# Side-chain replacements in a minibinder against a TfoX/Sxy family protein

The target was a TfoX/Sxy family protein from Rhodobacterales.

Target sequence: MPKSDPDDLQSLRNIGPAMAQSLRKAGIKTASDLRELGADQAYIALLRSGVSPHFIMYYVLHMALQGRAWNDCKGAEKVQLRASFDQICNDHYDPDRSEFERQMDILGLRAK

Starting binder sequence: PLFLSEAELEREIRRLAREIFEENDTDSVYEIDYREIIRRARRRGLDPDDVSEEVMAFFEERNRNQ

Co-folded model of the target and the binder:
């Protein structure tokens, strides 16, 4: 059953099933959790959980927390978000962790 | 100057995004290798962000019923 909880992640604009699943895997289970963390910390948590860098995923979170459609992100705002995204990835993305998570998905998650 | 008009760029972006969307049997743009989207966009002289956004739009349209 889809969630009827008003604090469900999918109650947020732009947050569909795929994003919600990724957020839960990263330990972000509710809209309140996401709001408390903010977009940058949430994205860092996603990277640490093994998500590969996707610029869209990053700015969709920013737009969701502002209640704006993701495709409203344009121009100077988008340039600024790209700079922040690149910095976050430089500081927090670990390709070896991403490979480890892929191996765990192949070998461990299906067995356990 | 050798450049595409805005309308021509939009058509090329949509065309590449459709190819990427149709090539991938996934539920989400987030499951497609973002580095591959960048590489393919740049080969055609297209903005990778514009291509990625259009791919996401295709997924959103399909996934509206999930």
């Amino acid at each position: 059953m889809p969630k009827s909880d008003p604090d469900d992640l999918q109650s947020l604009r732009n947050i569909g099933p795929a994003m919600a699943q990724s957020l839960r895997k990263a330990g972000i289970k509710t809209a309140s959790d996401l709001r408390e963390l903010g977009a940058d910390q949430a994205y860092i948590a996603l990277l640490r959980s093994g998500v590969s860098p996707h610029f869209i995923m990053y700015y969709v979170l920013h737009m969701a927390l502002q209640g704006r459609a993701w495709n409203d992100c344009k121009g100077a705002e988008k340039v600024q978000l790209r700079a922040s995204f690149d910095q976050i990835c430089n500081d927090h993305y670990d390709p070896d962790r991403s490979e480890f998570e892929r191996q765990m998905d192949i070998l461990g998650l299906r067995a356990k | 100057p050798l450049f595409l008009s805005e309308a021509e760029l939009e058509r090329e972006i949509r065309r590449l995004a459709r190819e990427i969307f149709e090539e991938n049997d996934t539920d989400s743009v987030y499951e497609i290798d973002y580095r591959e989207i960048i590489r393919r966009a740049r080969r055609r002289g297209l903005d990778p962000d514009d291509v990625s956004e259009e791919v996401m739009a295709f997924f959103e349209e399909r996934n509206r019923n999930q």

All structures and effects on binding described here were computed, and none was measured in an experiment.

## E53Y

Binder E53, in helix 3, lay against target I56, Y59 and W70, hydrogen-bonding to Y59 and forming a salt bridge with K78. With tyrosine there, the design ranked lower than the starting binder, which remained the incumbent. No reliable pose emerged, perhaps because the bulky, neutral ring could not replace the charge pairing.

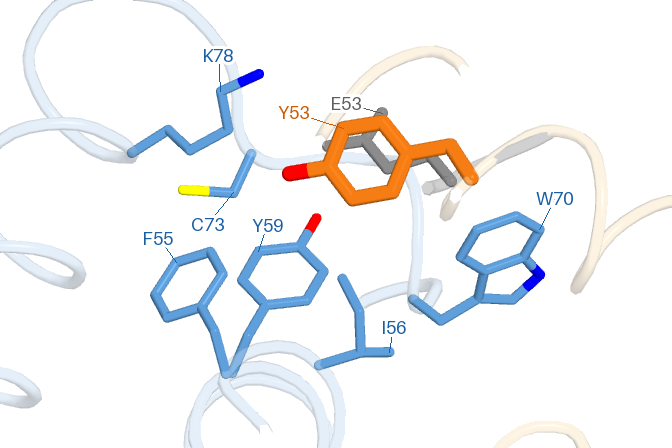
E53Y beside target I56, Y59, W70 and K78, with the old side chain gray, the new one orange and target residues blue. Only one of the repeated predictions is pictured each time, with dashes for its possible hydrogen bonds; only those that persist from model to model count as bonds in the text.

## Y30R, E53K and M56R

Binder loop residue Y30 touched target M19, I56 and M57, binder E53 paired with target K78, and binder M56, in helix 3, met target I56, V60 and W70. Made basic at all three positions, the design ranked far worse and could not be placed confidently. Positive charge probably suited neither the hydrophobic surface nor target K78, though no replacement was isolated.

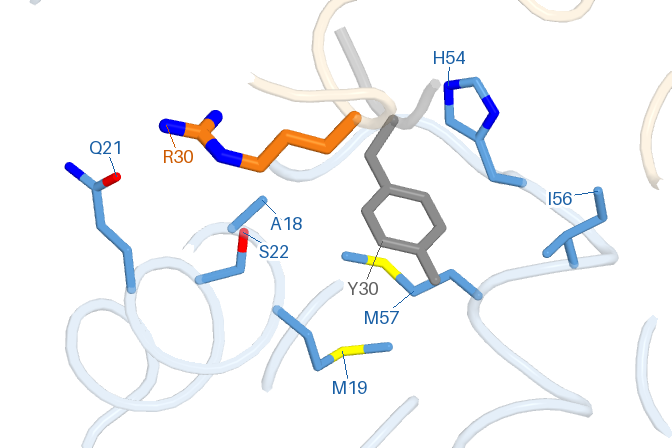
Y30R laid onto the earlier pose, near target M19, I56 and M57.

## M56T

Threonine replaced binder M56, which rested on target I56, V60 and W70. The design ranked lower, and its pose was uncertain. A short, partly polar side chain probably could not cover this hydrophobic patch as methionine had.

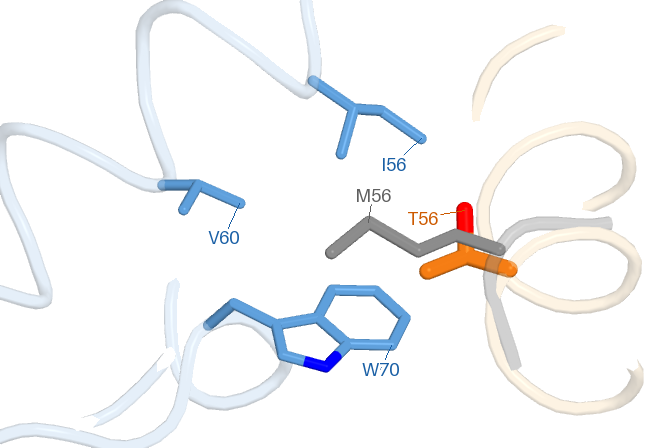
M56T with target I56, V60 and W70.

## Y34P

At the start of helix 2, binder Y34 contacted target P53, H54 and F55 and hydrogen-bonded to R82. The proline design ranked higher and became the incumbent. P34 sat against target S52 and H54, without the hydrogen bond. Proline often fits the first turn of a helix, so backbone stiffening may have outweighed the lost contacts.

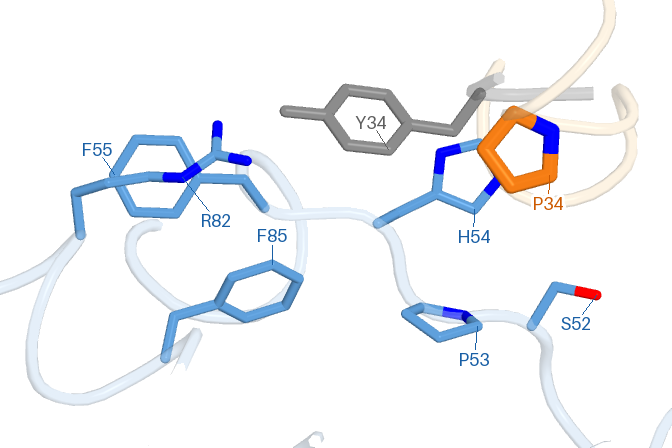
Y34P among target S52, P53, H54, F55 and R82.

## E60D

Binder E60, in helix 3, leaned on target W70 and hydrogen-bonded to it. Shortened to aspartate, it gave a design that ranked worse than the incumbent. D60 kept both interactions, but binder D49 lost contact with target F55. The shorter reach may have shifted the helix.

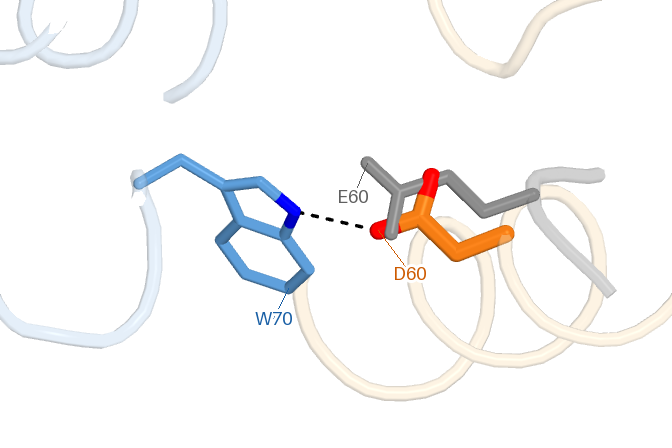
E60D next to target W70.

## S28L

Leucine replaced binder S28, a loop residue that only grazed target A18. This design ranked far lower, with no dependable pose. So faint a contact did not explain the drop, although the loop may have needed a small or polar residue.

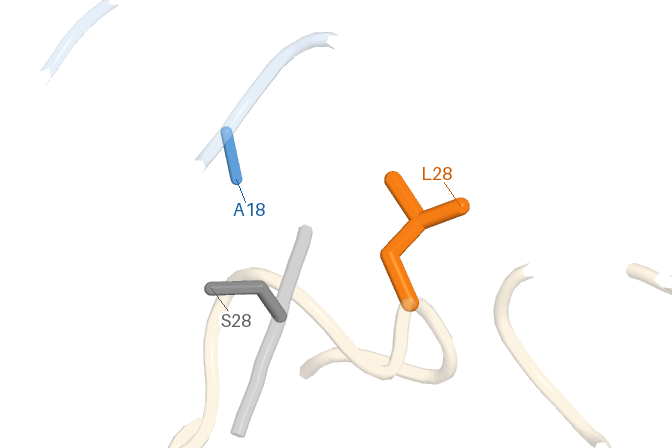
S28L overlaid on the earlier pose, beside target A18.

## P34I, D49T and E60D

Binder P34 touched target S52 and H54, while binder D49, in helix 3, met target F55 and formed a salt bridge with R82. Binder E60 engaged target W70. Replaced together, they yielded a design that ranked far worse and lacked a settled pose. E60D had already been unfavorable alone, and losing the proline and the salt bridge plausibly added to the cost.

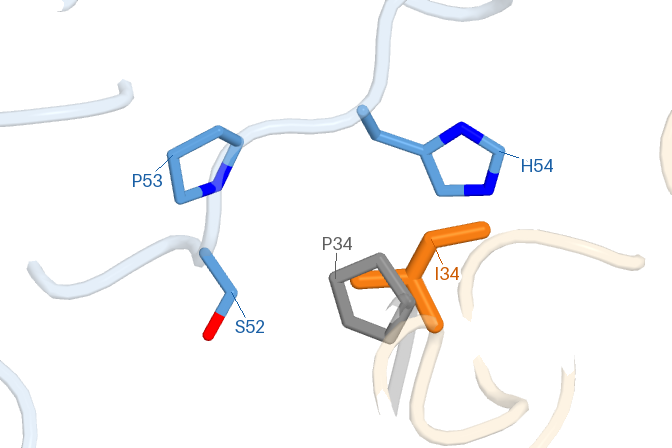
P34I with target S52, P53 and H54.

## D33L, P34K and E60D

Binder loop residue D33 had no lasting target contact, whereas P34 lay on target S52 and H54, and binder E60 on target W70. The design carrying all three replacements ranked far lower. Its placement was unreliable. Beyond the cost of E60D, removing an aspartate and a proline may have unsettled the start of helix 2.

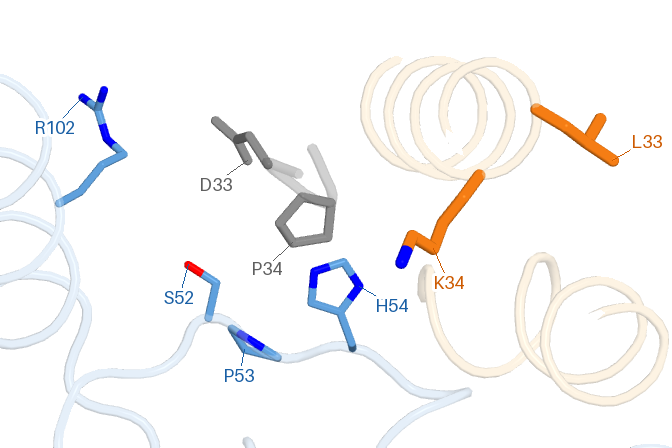
P34K and D33L superimposed on the earlier pose, near target S52, P53, H54 and R102.

## Y30M, I32L and M56F

Binder Y30 touched target M19, I56 and M57 and, like its loop neighbor I32, made a backbone hydrogen bond to target H54. Binder M56 covered target I56, V60 and W70. With these replaced, the design ranked about level with the incumbent, which was retained.

M30 met target M19, S22, V51 and M57, binder L32 kept the backbone bond, and binder F56 added target M57 to that position's contacts. Binder V29 and A57 also reached target M57 and W70, respectively. The surface apparently tolerated other hydrophobic shapes, but the added contacts brought no net predicted gain.

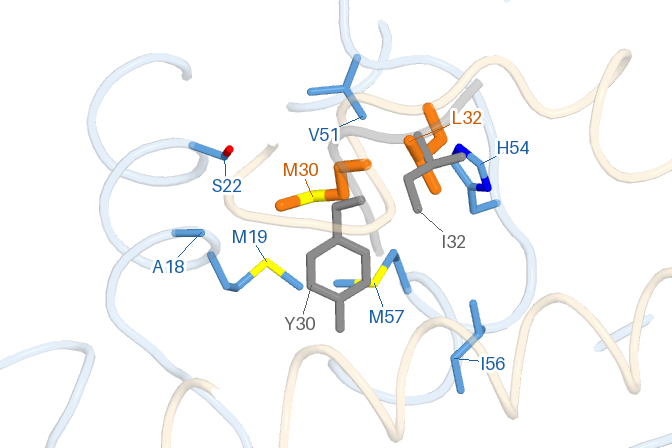
Y30M and I32L near target M19, S22, V51, H54 and M57.

## R35N

Asparagine replaced binder R35, in helix 2, which had no consistent target contact in the incumbent. The design ranked far worse, and no trustworthy pose was found. Direct contacts offered no explanation; asparagine's weaker preference for helices or the lost charge may have mattered.

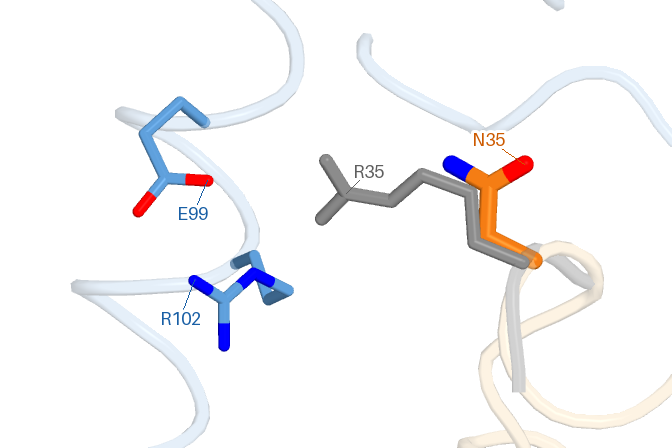
R35N laid onto the earlier pose, with target E99 and R102.

## Y30I, I32V and E53L

Binder Y30 lay on target M19, I56 and M57, and both it and binder I32 made backbone hydrogen bonds to target H54. Binder E53 had polar links to target Y59 and K78. An aliphatic residue at each position left the design ranked far lower, without a convincing pose. Leucine could not supply glutamate's polar links, a likely cost, though the loop replacements may have contributed.

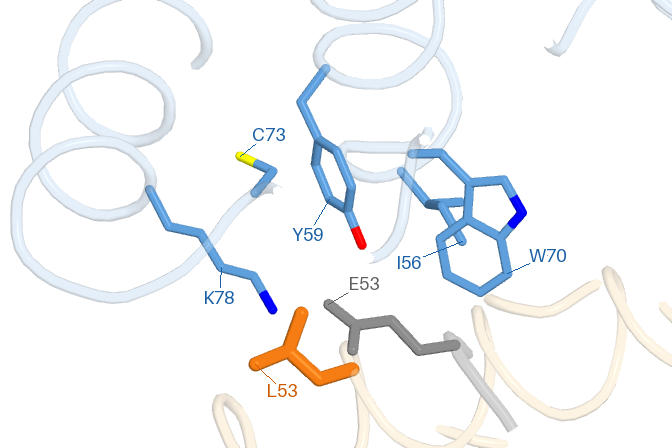
E53L overlaid on the earlier pose, among target I56, Y59, W70 and K78.

## Y30F, M56Q and E60D

These replacements altered binder Y30, beside target M19, I56 and M57, and binder M56 and E60, which both touched target W70. Against the incumbent, the design ranked far worse. Its pose was unresolved. Polar glutamine on a hydrophobic patch probably compounded the cost of E60D, and the effect of Y30F could not be separated.

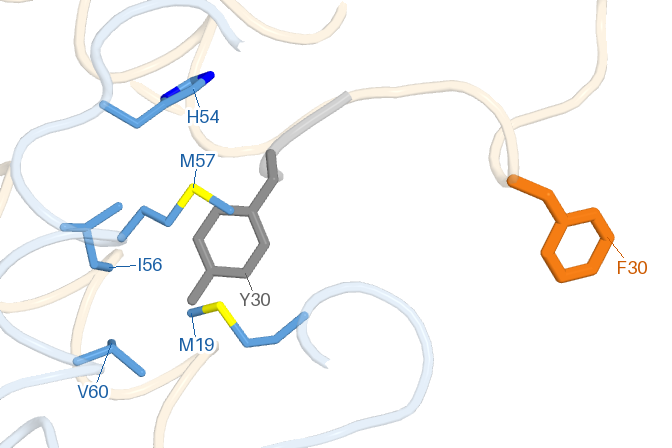
Y30F superimposed on the earlier pose, near target M19, I56, M57 and V60.

## E60L

Leucine took the place of binder E60, which both touched and hydrogen-bonded to target W70. The result ranked far lower. L60 still lay against the ring, but the hydrogen bond disappeared, as did the contact between binder D49 and target F55. Nonpolar contact alone seemed insufficient here.

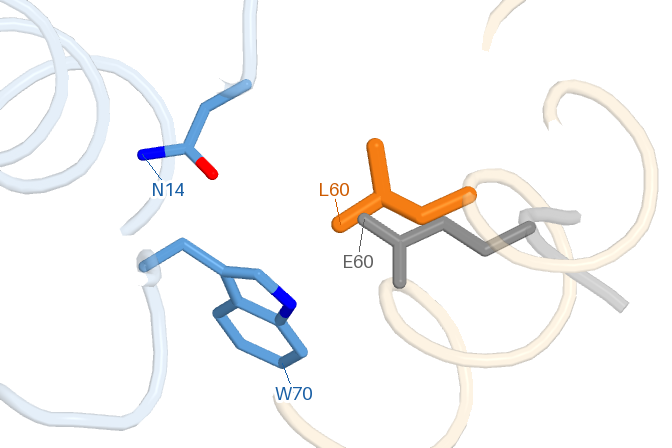
E60L with target N14 and W70.

## Y30F, A57L and F59A

Binder Y30 contacted target M19, I56 and M57, with a backbone bond to H54, while binder A57 and F59, in helix 3, had no persistent target contacts. This design ranked far higher and became the incumbent, carrying these replacements forward alongside Y34P.

F30 kept the hydrophobic contacts and added target V60, binder L57 reached target W70, and binder A59 stayed out of the interface. Binder E31 now touched target A18, and binder R35 touched target S52. Target H54 lost its backbone bonds with the binder loop but gained a hydrogen bond with binder S52. Fuller hydrophobic coverage plausibly helped, but no single replacement could be credited.

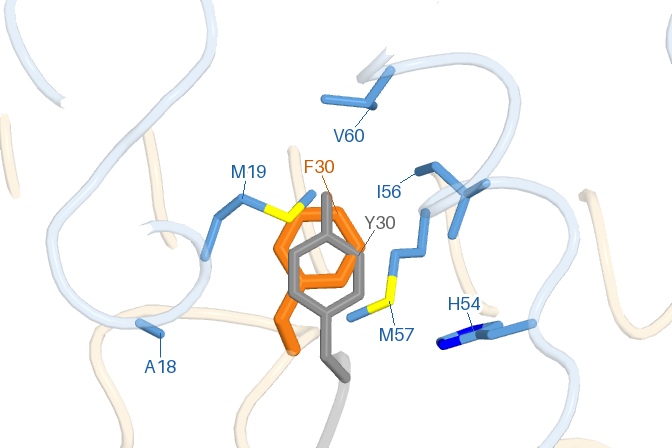
Y30F among target A18, M19, H54, I56, M57 and V60.

## L4Y

Binder L4, in the N-terminal loop, made no steady contact with the target. With tyrosine there, the ranking was essentially unchanged and the incumbent stayed. Y4 also found no partner, consistent with a position outside the interface.

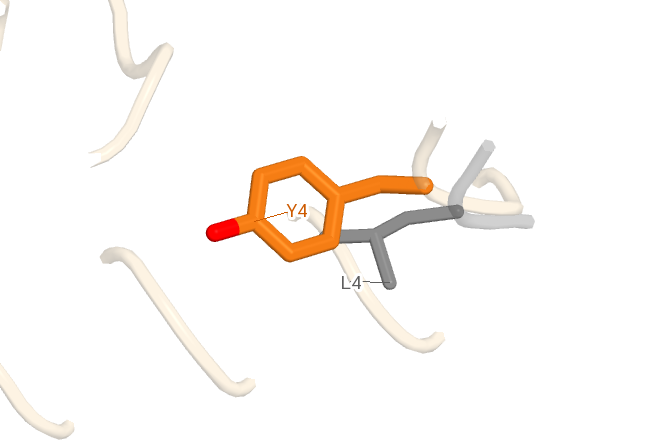
L4Y, with no target residue close enough to draw.

## E10R

Arginine reversed the charge of binder E10, a helix 1 residue without regular target contact. The design ranked far worse. R10 made no such contact either, so the interface did not explain the result. Disturbed charge pairing within the binder was one possibility.

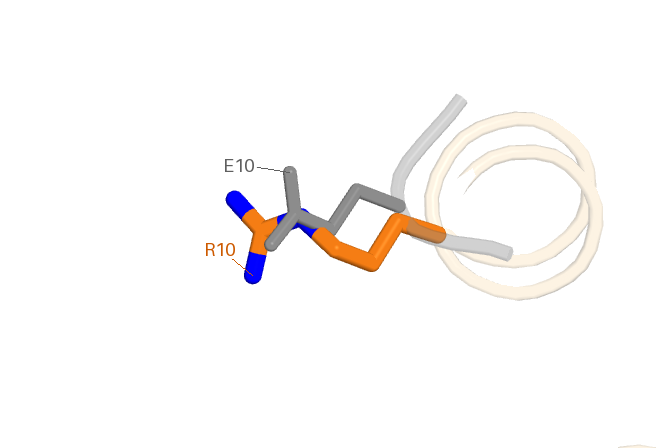
E10R, with no target residue within drawing range.

## R35Y, E53R and M56Q

In the incumbent, binder R35 touched target S52 and formed a salt bridge with E99, close to the like-charged target R102. Binder E53 paired with target K78, and binder M56 covered target I56, V60 and W70. Replacing all three produced a design that ranked far lower and had no credible pose. Lost salt bridges, repulsion from target K78 and poorer hydrophobic coverage could all have contributed.

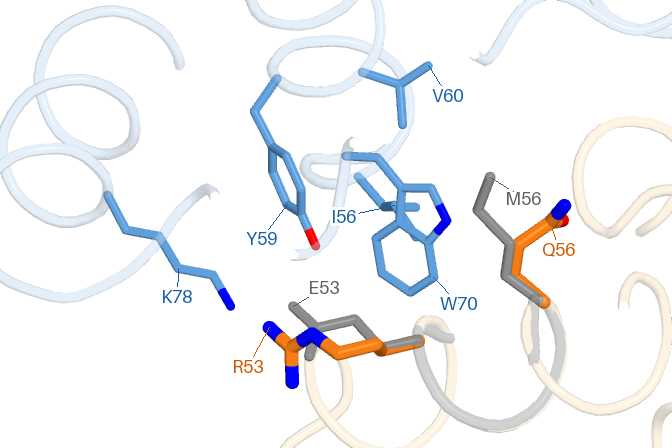
M56Q and E53R laid onto the earlier pose, near target I56, Y59, V60, W70 and K78.

## The best design and what the predictions favored

The best design carried Y30F, Y34P, A57L and F59A. It ranked far higher than the starting binder and had a confidently predicted interface.

Final binder sequence: PLFLSEAELEREIRRLAREIFEENDTDSVFEIDPREIIRRARRRGLDPDDVSEEVMLFAEERNRNQ

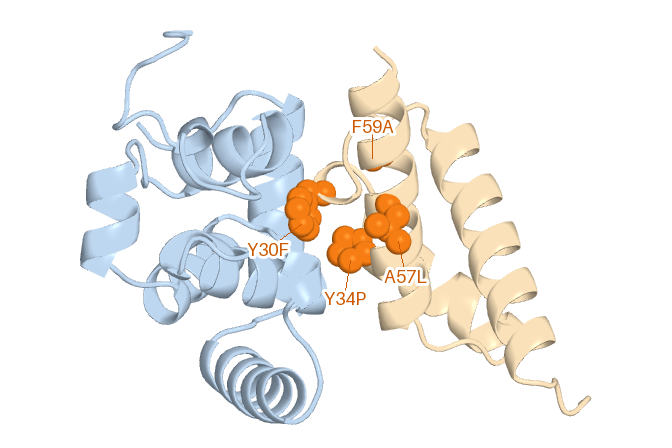
The whole final complex, with the target pale blue, the binder pale orange and side chains that differ from the start as orange spheres.

The predictions favored hydrophobic coverage of target M19, I56, M57, V60 and W70, supplied by binder F30, M56 and L57. Methionine at 30 and phenylalanine at 56 were tolerated together with I32L, whereas every design with a polar or charged residue at 56 ranked lower.

Around that patch, they favored glutamate at binder 53 for target Y59 and K78, and glutamate at binder 60, with both the length and the hydrogen-bond acceptor to suit target W70. Proline was preferred at binder 34. The modelled interface also paired binder D49 with target R82, binder R35 with target E99, and binder S52 with target H54.

The predictions argued against removing the negative charge at binder 53, shortening the side chain at 60 or making it nonpolar, and putting polar groups on the hydrophobic patch. They also favored keeping binder E10, S28 and R35, each costly to replace alone even when it had little or no target contact.